The surface this nanobody covers is mostly helical, with charged side chains set around a patch of leucines and a phenylalanine, and a loop along one edge. It belongs to a bacterial DUF3717 domain-containing protein.

Target: MAATITREQITAALERCCNANPASGPGHKLHPDASRMADLFGVMLRHGRHAVELAAVEPDIQEAINRWAAD

Starting nanobody: QVQLQESGGGLVQTGGSLRLSCKASGRTFNVNYMAWSRQAPGKQREFVASIISDDDQSYYSGSVKGRFTVSRDNAKETVYLQMNDLKPEDSAVYYCAAWLVVDDDGSSDQRVYWGRGTQVTVSS

The structures and binding effects here are a prediction model's presumably reasonable guesses, not measurements.

All three binding loops, CDR1 to CDR3, touch the target, as does part of the framework. Numbering runs sequentially along each chain, without an antibody scheme, and residues belong to the nanobody unless marked as the target's.

## Mutant 1

Problem: What does D54→N + D109→E do to the starting design?

Solution: Computed binding goes down. D54 in CDR2 forms a salt bridge with target R7, while D109 in CDR3 only grazes target K29. The mutant has no reliable pose. Losing the charge at 54 is a plausible cause, but the two effects cannot be separated.

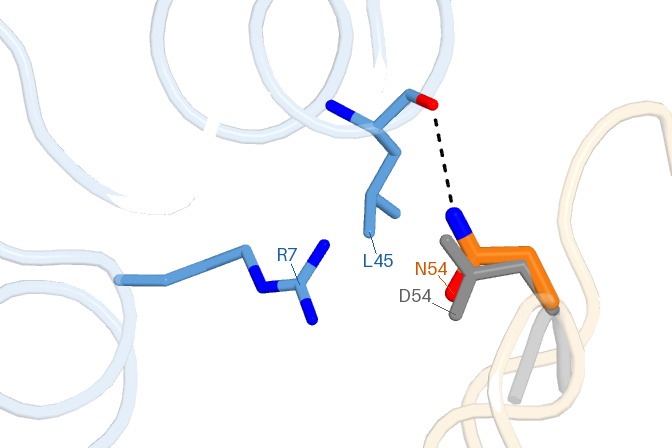
D54→N near target R7 and L45, with the old side chain gray, the new one orange and target residues blue. These views use one predicted model apiece and draw its polar contacts as dashes; a bond that most other predictions lack is treated as absent in the text.

## Mutant 2

Problem: How does Y33→N + S108→I fare?

Solution: It lowers computed binding. Y33 in CDR1 lies against target T11, E15 and F41 and hydrogen-bonds to that glutamate, whereas S108 in CDR3 has no consistent partner. The new placement is uncertain, but asparagine is probably too small to replace the ring.

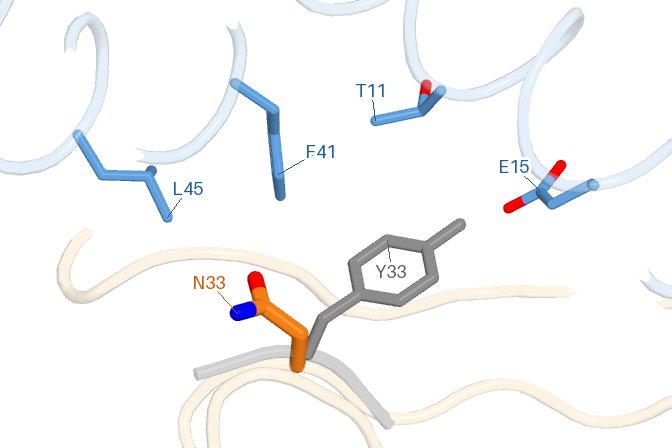
Y33→N overlaid on the earlier pose, with target T11, E15, F41 and L45.

## Mutant 3

Problem: What happens with I52→L + D55→S in CDR2?

Solution: Computed binding falls sharply. I52 rests on target R7 and F41, and D55 pairs with the same arginine. Leucine branches differently and serine has no charge, so either could loosen this grip, though there is no trustworthy pose to inspect.

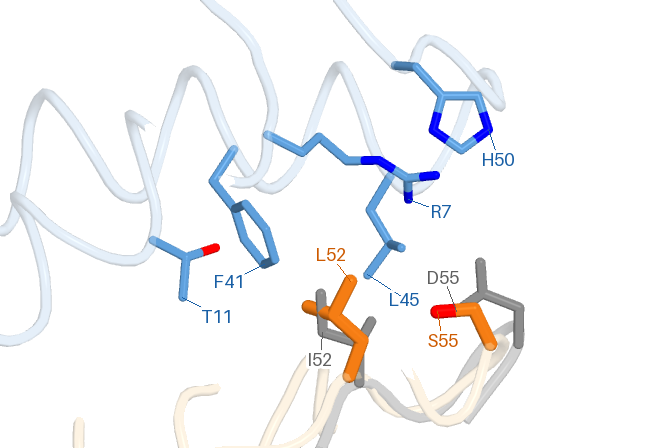
I52→L + D55→S with target R7, T11, F41, L45 and H50.

## Mutant 4

Problem: What comes of N32→F in CDR1?

Solution: Computed binding drops. N32 touches target L45, a hydrophobic neighbor, yet the phenylalanine version cannot be placed with confidence. The rigid ring may be too bulky here.

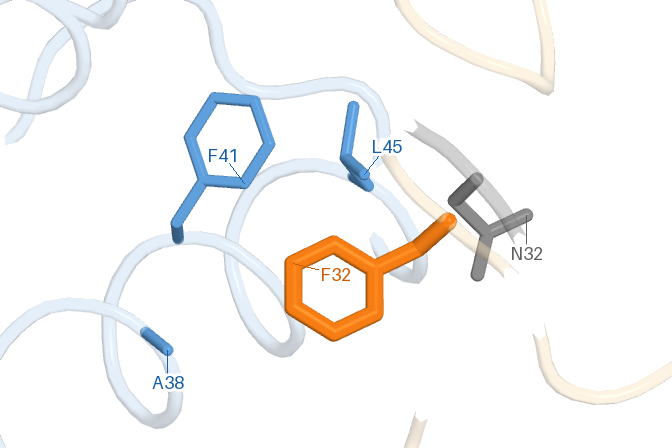
N32→F beside target A38, F41 and L45.

## Mutant 5

Problem: What does the charge reversal D109→K do?

Solution: Computed binding goes down. D109 only brushes target K29. Two lysines might repel each other, but such a faint contact and an uncertain mutant pose leave the cause open.

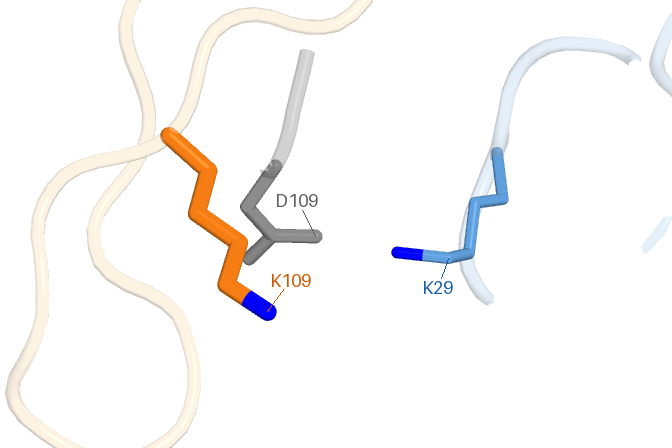
D109→K overlaid on the earlier pose, near target K29.

## Mutant 6

Problem: How does the design respond to V112→R in CDR3?

Solution: Computed binding goes up, making this the best design so far. Valine touches target L30 and shares a backbone hydrogen bond with target H28. Arginine keeps both, lies along target C18 and forms a salt bridge with target E15. Its length and charge seem to tie the target's loop and helix to one binder residue. Elsewhere, W99 gains target A38, while V101 and V102 lose packing.

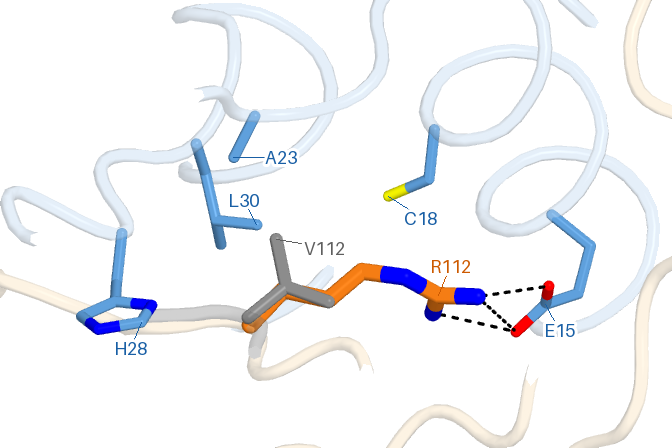
V112→R among target E15, C18, A23, H28 and L30.

## Mutant 7

Problem: With R112 in place, what does W99→L + D109→E do?

Solution: Computed binding rises sharply, and both mutations carry forward. W99 in CDR3 sits against target L14, A38 and F41; leucine contacts target L14, L30 and F41. Residue 109 has no lasting contact before or after. The smaller side chain may fit this hydrophobic patch better, although W99→L is never tested alone.

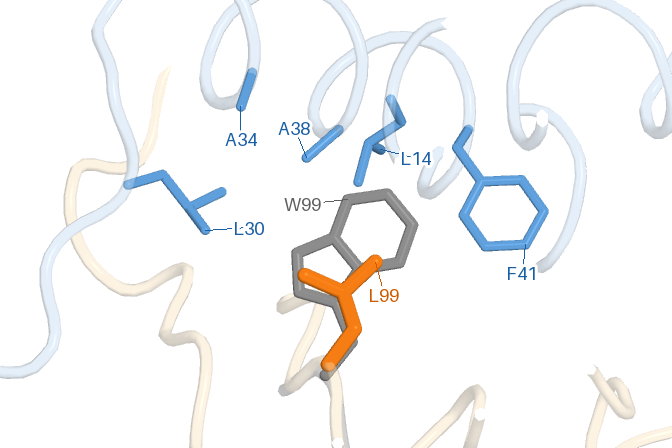
W99→L with target L14, L30, A34, A38 and F41.

## Mutant 8

Problem: Where does Y33→H + Y113→S lead?

Solution: Computed binding goes far down. H33 retains the hydrogen bond to target E15 and the contact with target F41, but misses target T11. In CDR3, serine gives up Y113's packing against target H28, and R112 slips off target L30. Shrinking either tyrosine could contribute.

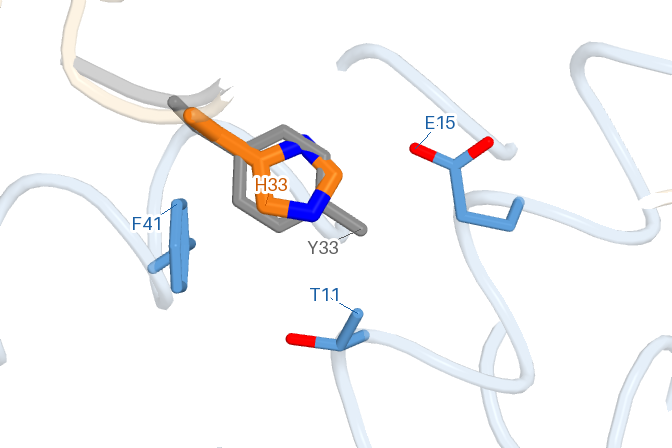
Y33→H facing target T11, E15 and F41.

## Mutant 9

Problem: What is the effect of Q110→H in CDR3?

Solution: Computed binding holds about level, and the mutation is not kept. Like glutamine, histidine touches target L30 and A38 and hydrogen-bonds to target D39. Its extra packing against target S35 and D39 brings no evident benefit, so the two seem to do the same job.

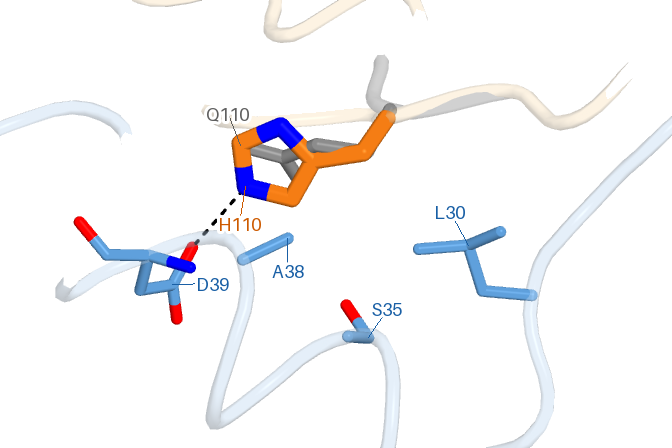
Q110→H with target L30, S35, A38 and D39.

## Mutant 10

Problem: How does A35→Y + Y113→N turn out?

Solution: Computed binding drops steeply. A35, at the end of CDR1, just reaches target E15, while Y113 leans on target H28. No dependable pose emerges. Crowding at 35, loss of the ring at 113, or both may be responsible.

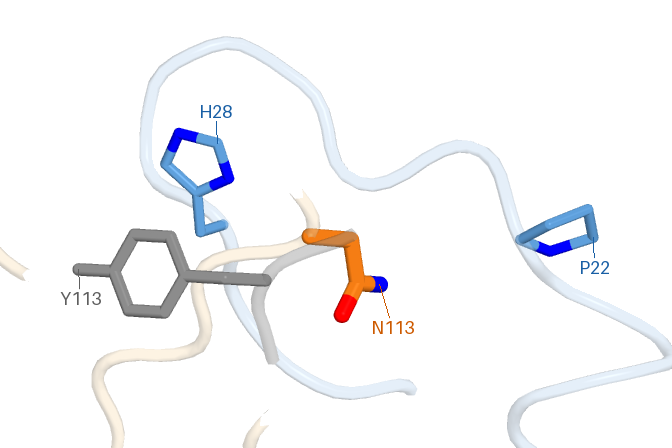
Y113→N overlaid on the earlier pose, with target P22 and H28.

## Mutant 11

Problem: What follows from Q110→M + R111→Q in CDR3?

Solution: Computed binding declines. Methionine keeps the contact with target A38 but loses target L30 and the hydrogen bond to target D39. R111 hydrogen-bonds to the backbone of target G27 and rests on target H28, both of which glutamine merely skims. The missing polar contacts are a likely cost, though neither mutation is isolated.

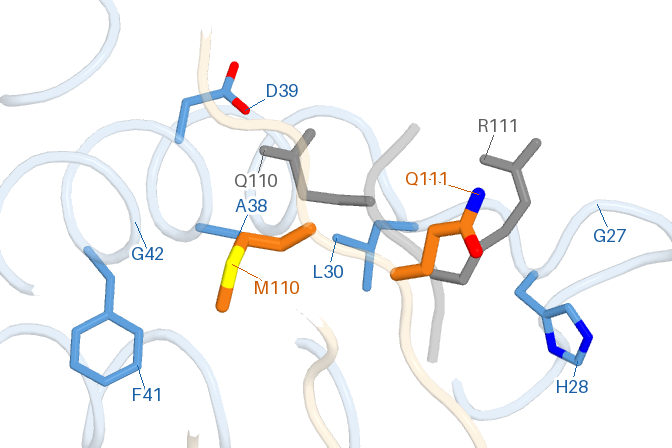
Q110→M + R111→Q with target G27, H28, L30, A38, D39, F41 and G42.

## Mutant 12

Problem: What does A35→Y do by itself?

Solution: Computed binding again falls steeply, so this half of mutant 10 is enough for a large loss. Even alanine's methyl group grazes target E15, suggesting little room for a ring. The mutant's pose is too uncertain to confirm a clash.

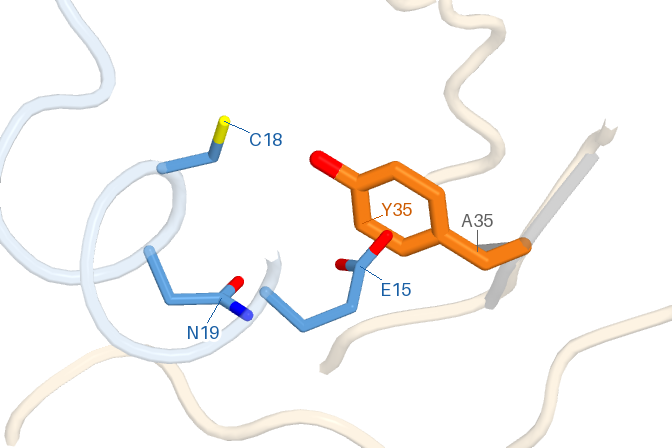
A35→Y overlaid on the earlier pose, with target E15, C18 and N19.

## Mutant 13

Problem: How does S107→L + R112→Y in CDR3 compare with the best design so far?

Solution: Computed binding is lower. Residue 107 has no regular partner in either form. Tyrosine at 112 preserves the contacts with target C18, H28 and L30, but meets target E15 with a hydrogen bond in place of the salt bridge. L99 also loses target L14 and F41. A preference for positive charge at 112 would fit both this result and arginine's advantage over valine.

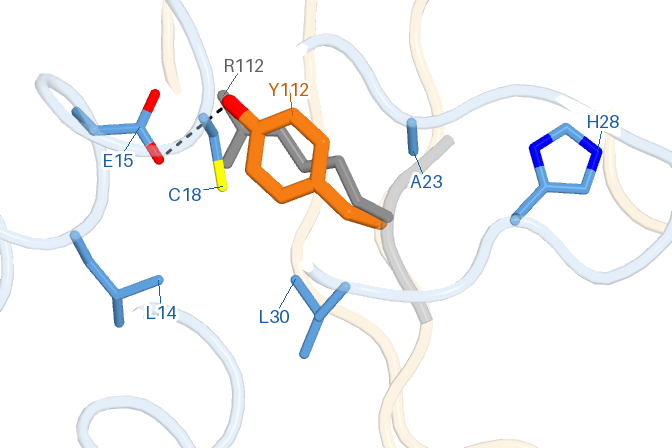
R112→Y among target L14, E15, C18, A23, H28 and L30.

## Mutant 14

Problem: What happens with Y33→R?

Solution: Computed binding goes down by a wide margin. Arginine trades all of tyrosine's contacts for a hydrogen bond to target T11, and forms no salt bridge with target E15. I52 and D54 lose target R7, though framework K65 pairs with target E8. Together with the asparagine and histidine mutants, this suggests that position 33 needs tyrosine's broad ring and polar tip.

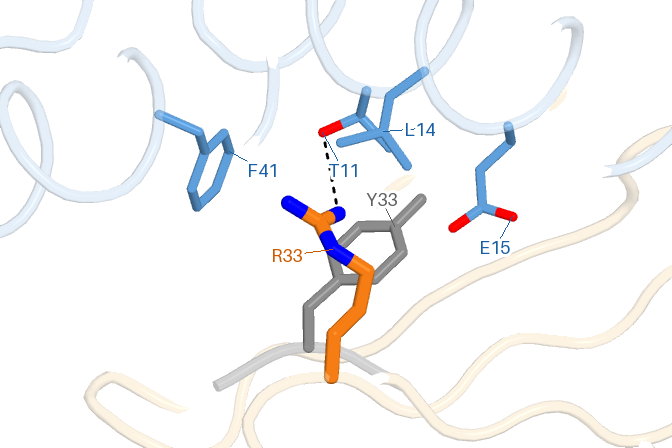
Y33→R near target T11, L14, E15 and F41.

## Mutant 15

Problem: What about A35→H?

Solution: Computed binding plunges. Alanine's light touch on target E15 gives way to a complex with no reliable arrangement. Histidine is smaller than tyrosine, but apparently still too large for this spot.

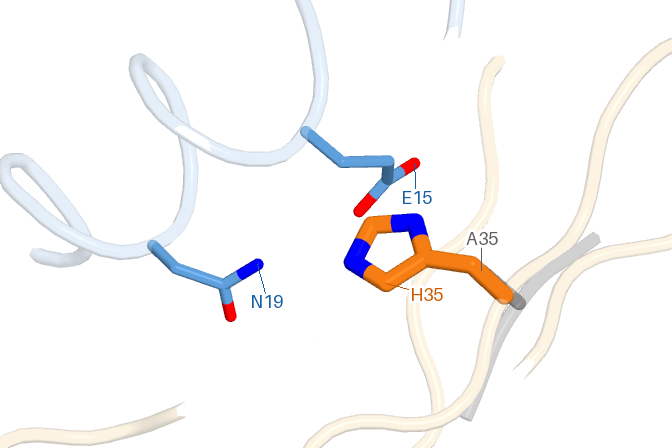
A35→H overlaid on the earlier pose, with target E15 and N19.

## Mutant 16

Problem: How does the design take D55→E + L99→I?

Solution: Computed binding goes down. Glutamate keeps the charge at 55 but loses the salt bridge to target R7, and D54 loses its bridge too. Isoleucine at 99 holds target L14 while letting go of target L30 and F41. Length and branching seem to matter even between similar residues, though each mutation's share is unknown.

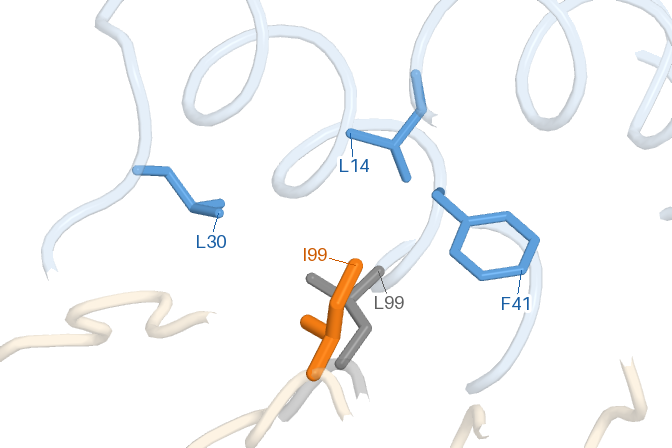
L99→I beside target L14, L30 and F41.

## Mutant 17

Problem: What does G106→L + S107→T do in CDR3?

Solution: It sends computed binding far down. Neither original residue consistently touches the target, and the mutant lacks a credible pose, so contacts do not explain this. Glycine may allow a backbone turn that the loop needs.

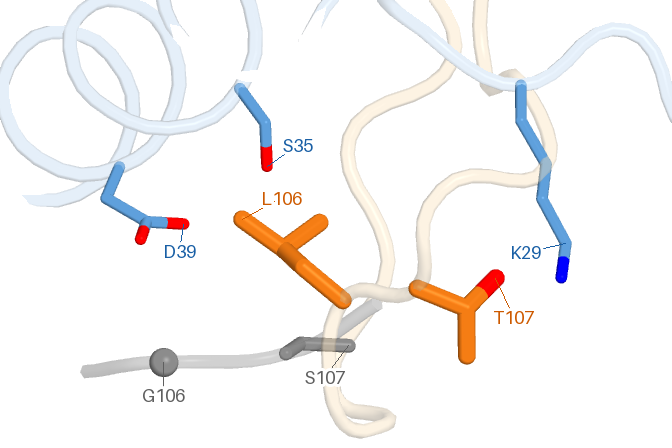
G106→L + S107→T overlaid on the earlier pose, with target K29, S35 and D39.

## Mutant 18

Problem: What results from N32→L + Q110→H?

Solution: Computed binding goes up, and both mutations stay. L32 keeps target L45 and adds target F41, while H110 touches target L30 and A38 without the hydrogen bond to target D39. The pose shifts: A35 settles against target E15, F47 reaches target A12, S50 hydrogen-bonds to target T11, and L99 leaves target F41.

Since Q110→H alone makes little difference, leucine is the likelier cause, perhaps with help from the histidine. It may supply hydrophobic surface without the bulk of the phenylalanine tried in the starting design.

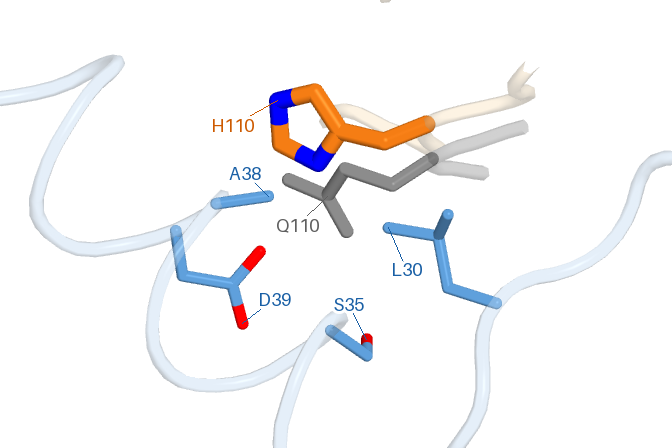
Q110→H near target L30, S35, A38 and D39.

## The resulting design

Mutant 18 is the best design overall, with computed binding far above the start. It carries N32→L + W99→L + D109→E + Q110→H + V112→R.

Final nanobody: QVQLQESGGGLVQTGGSLRLSCKASGRTFNVLYMAWSRQAPGKQREFVASIISDDDQSYYSGSVKGRFTVSRDNAKETVYLQMNDLKPEDSAVYYCAALLVVDDDGSSEHRRYWGRGTQVTVSS

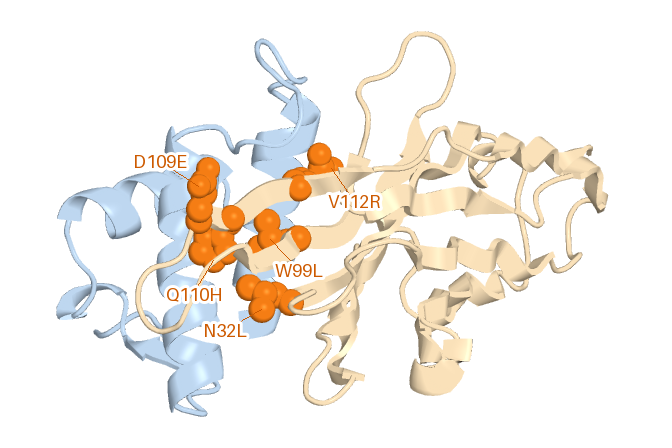
The whole final complex, with the target pale blue, the binder pale orange and side chains that differ from the start as orange spheres.

## What this target wants

The predictions favor a binder that surrounds target E15, with tyrosine at 33 to pack and hydrogen-bond, arginine at 112 for a salt bridge, and a small residue such as alanine at 35. For the hydrophobic surface they favor leucines, at 99 against target L14 and L30 and at 32 against target F41 and L45, though each arrives alongside a second mutation.

At the edges, where the evidence comes mostly from paired mutations, they favor keeping I52 and the short acids D54 and D55 around target R7, and R111 and Y113 against target H28. Position 110 accepts glutamine or histidine.

For predicted binding, the changes to avoid are rings at 35, phenylalanine at 32, replacing Y33, lysine at 109 and removing the charges that pair with target R7 and E15. The G106 and S107 pair is also best left alone, even though it makes no lasting contact with the target.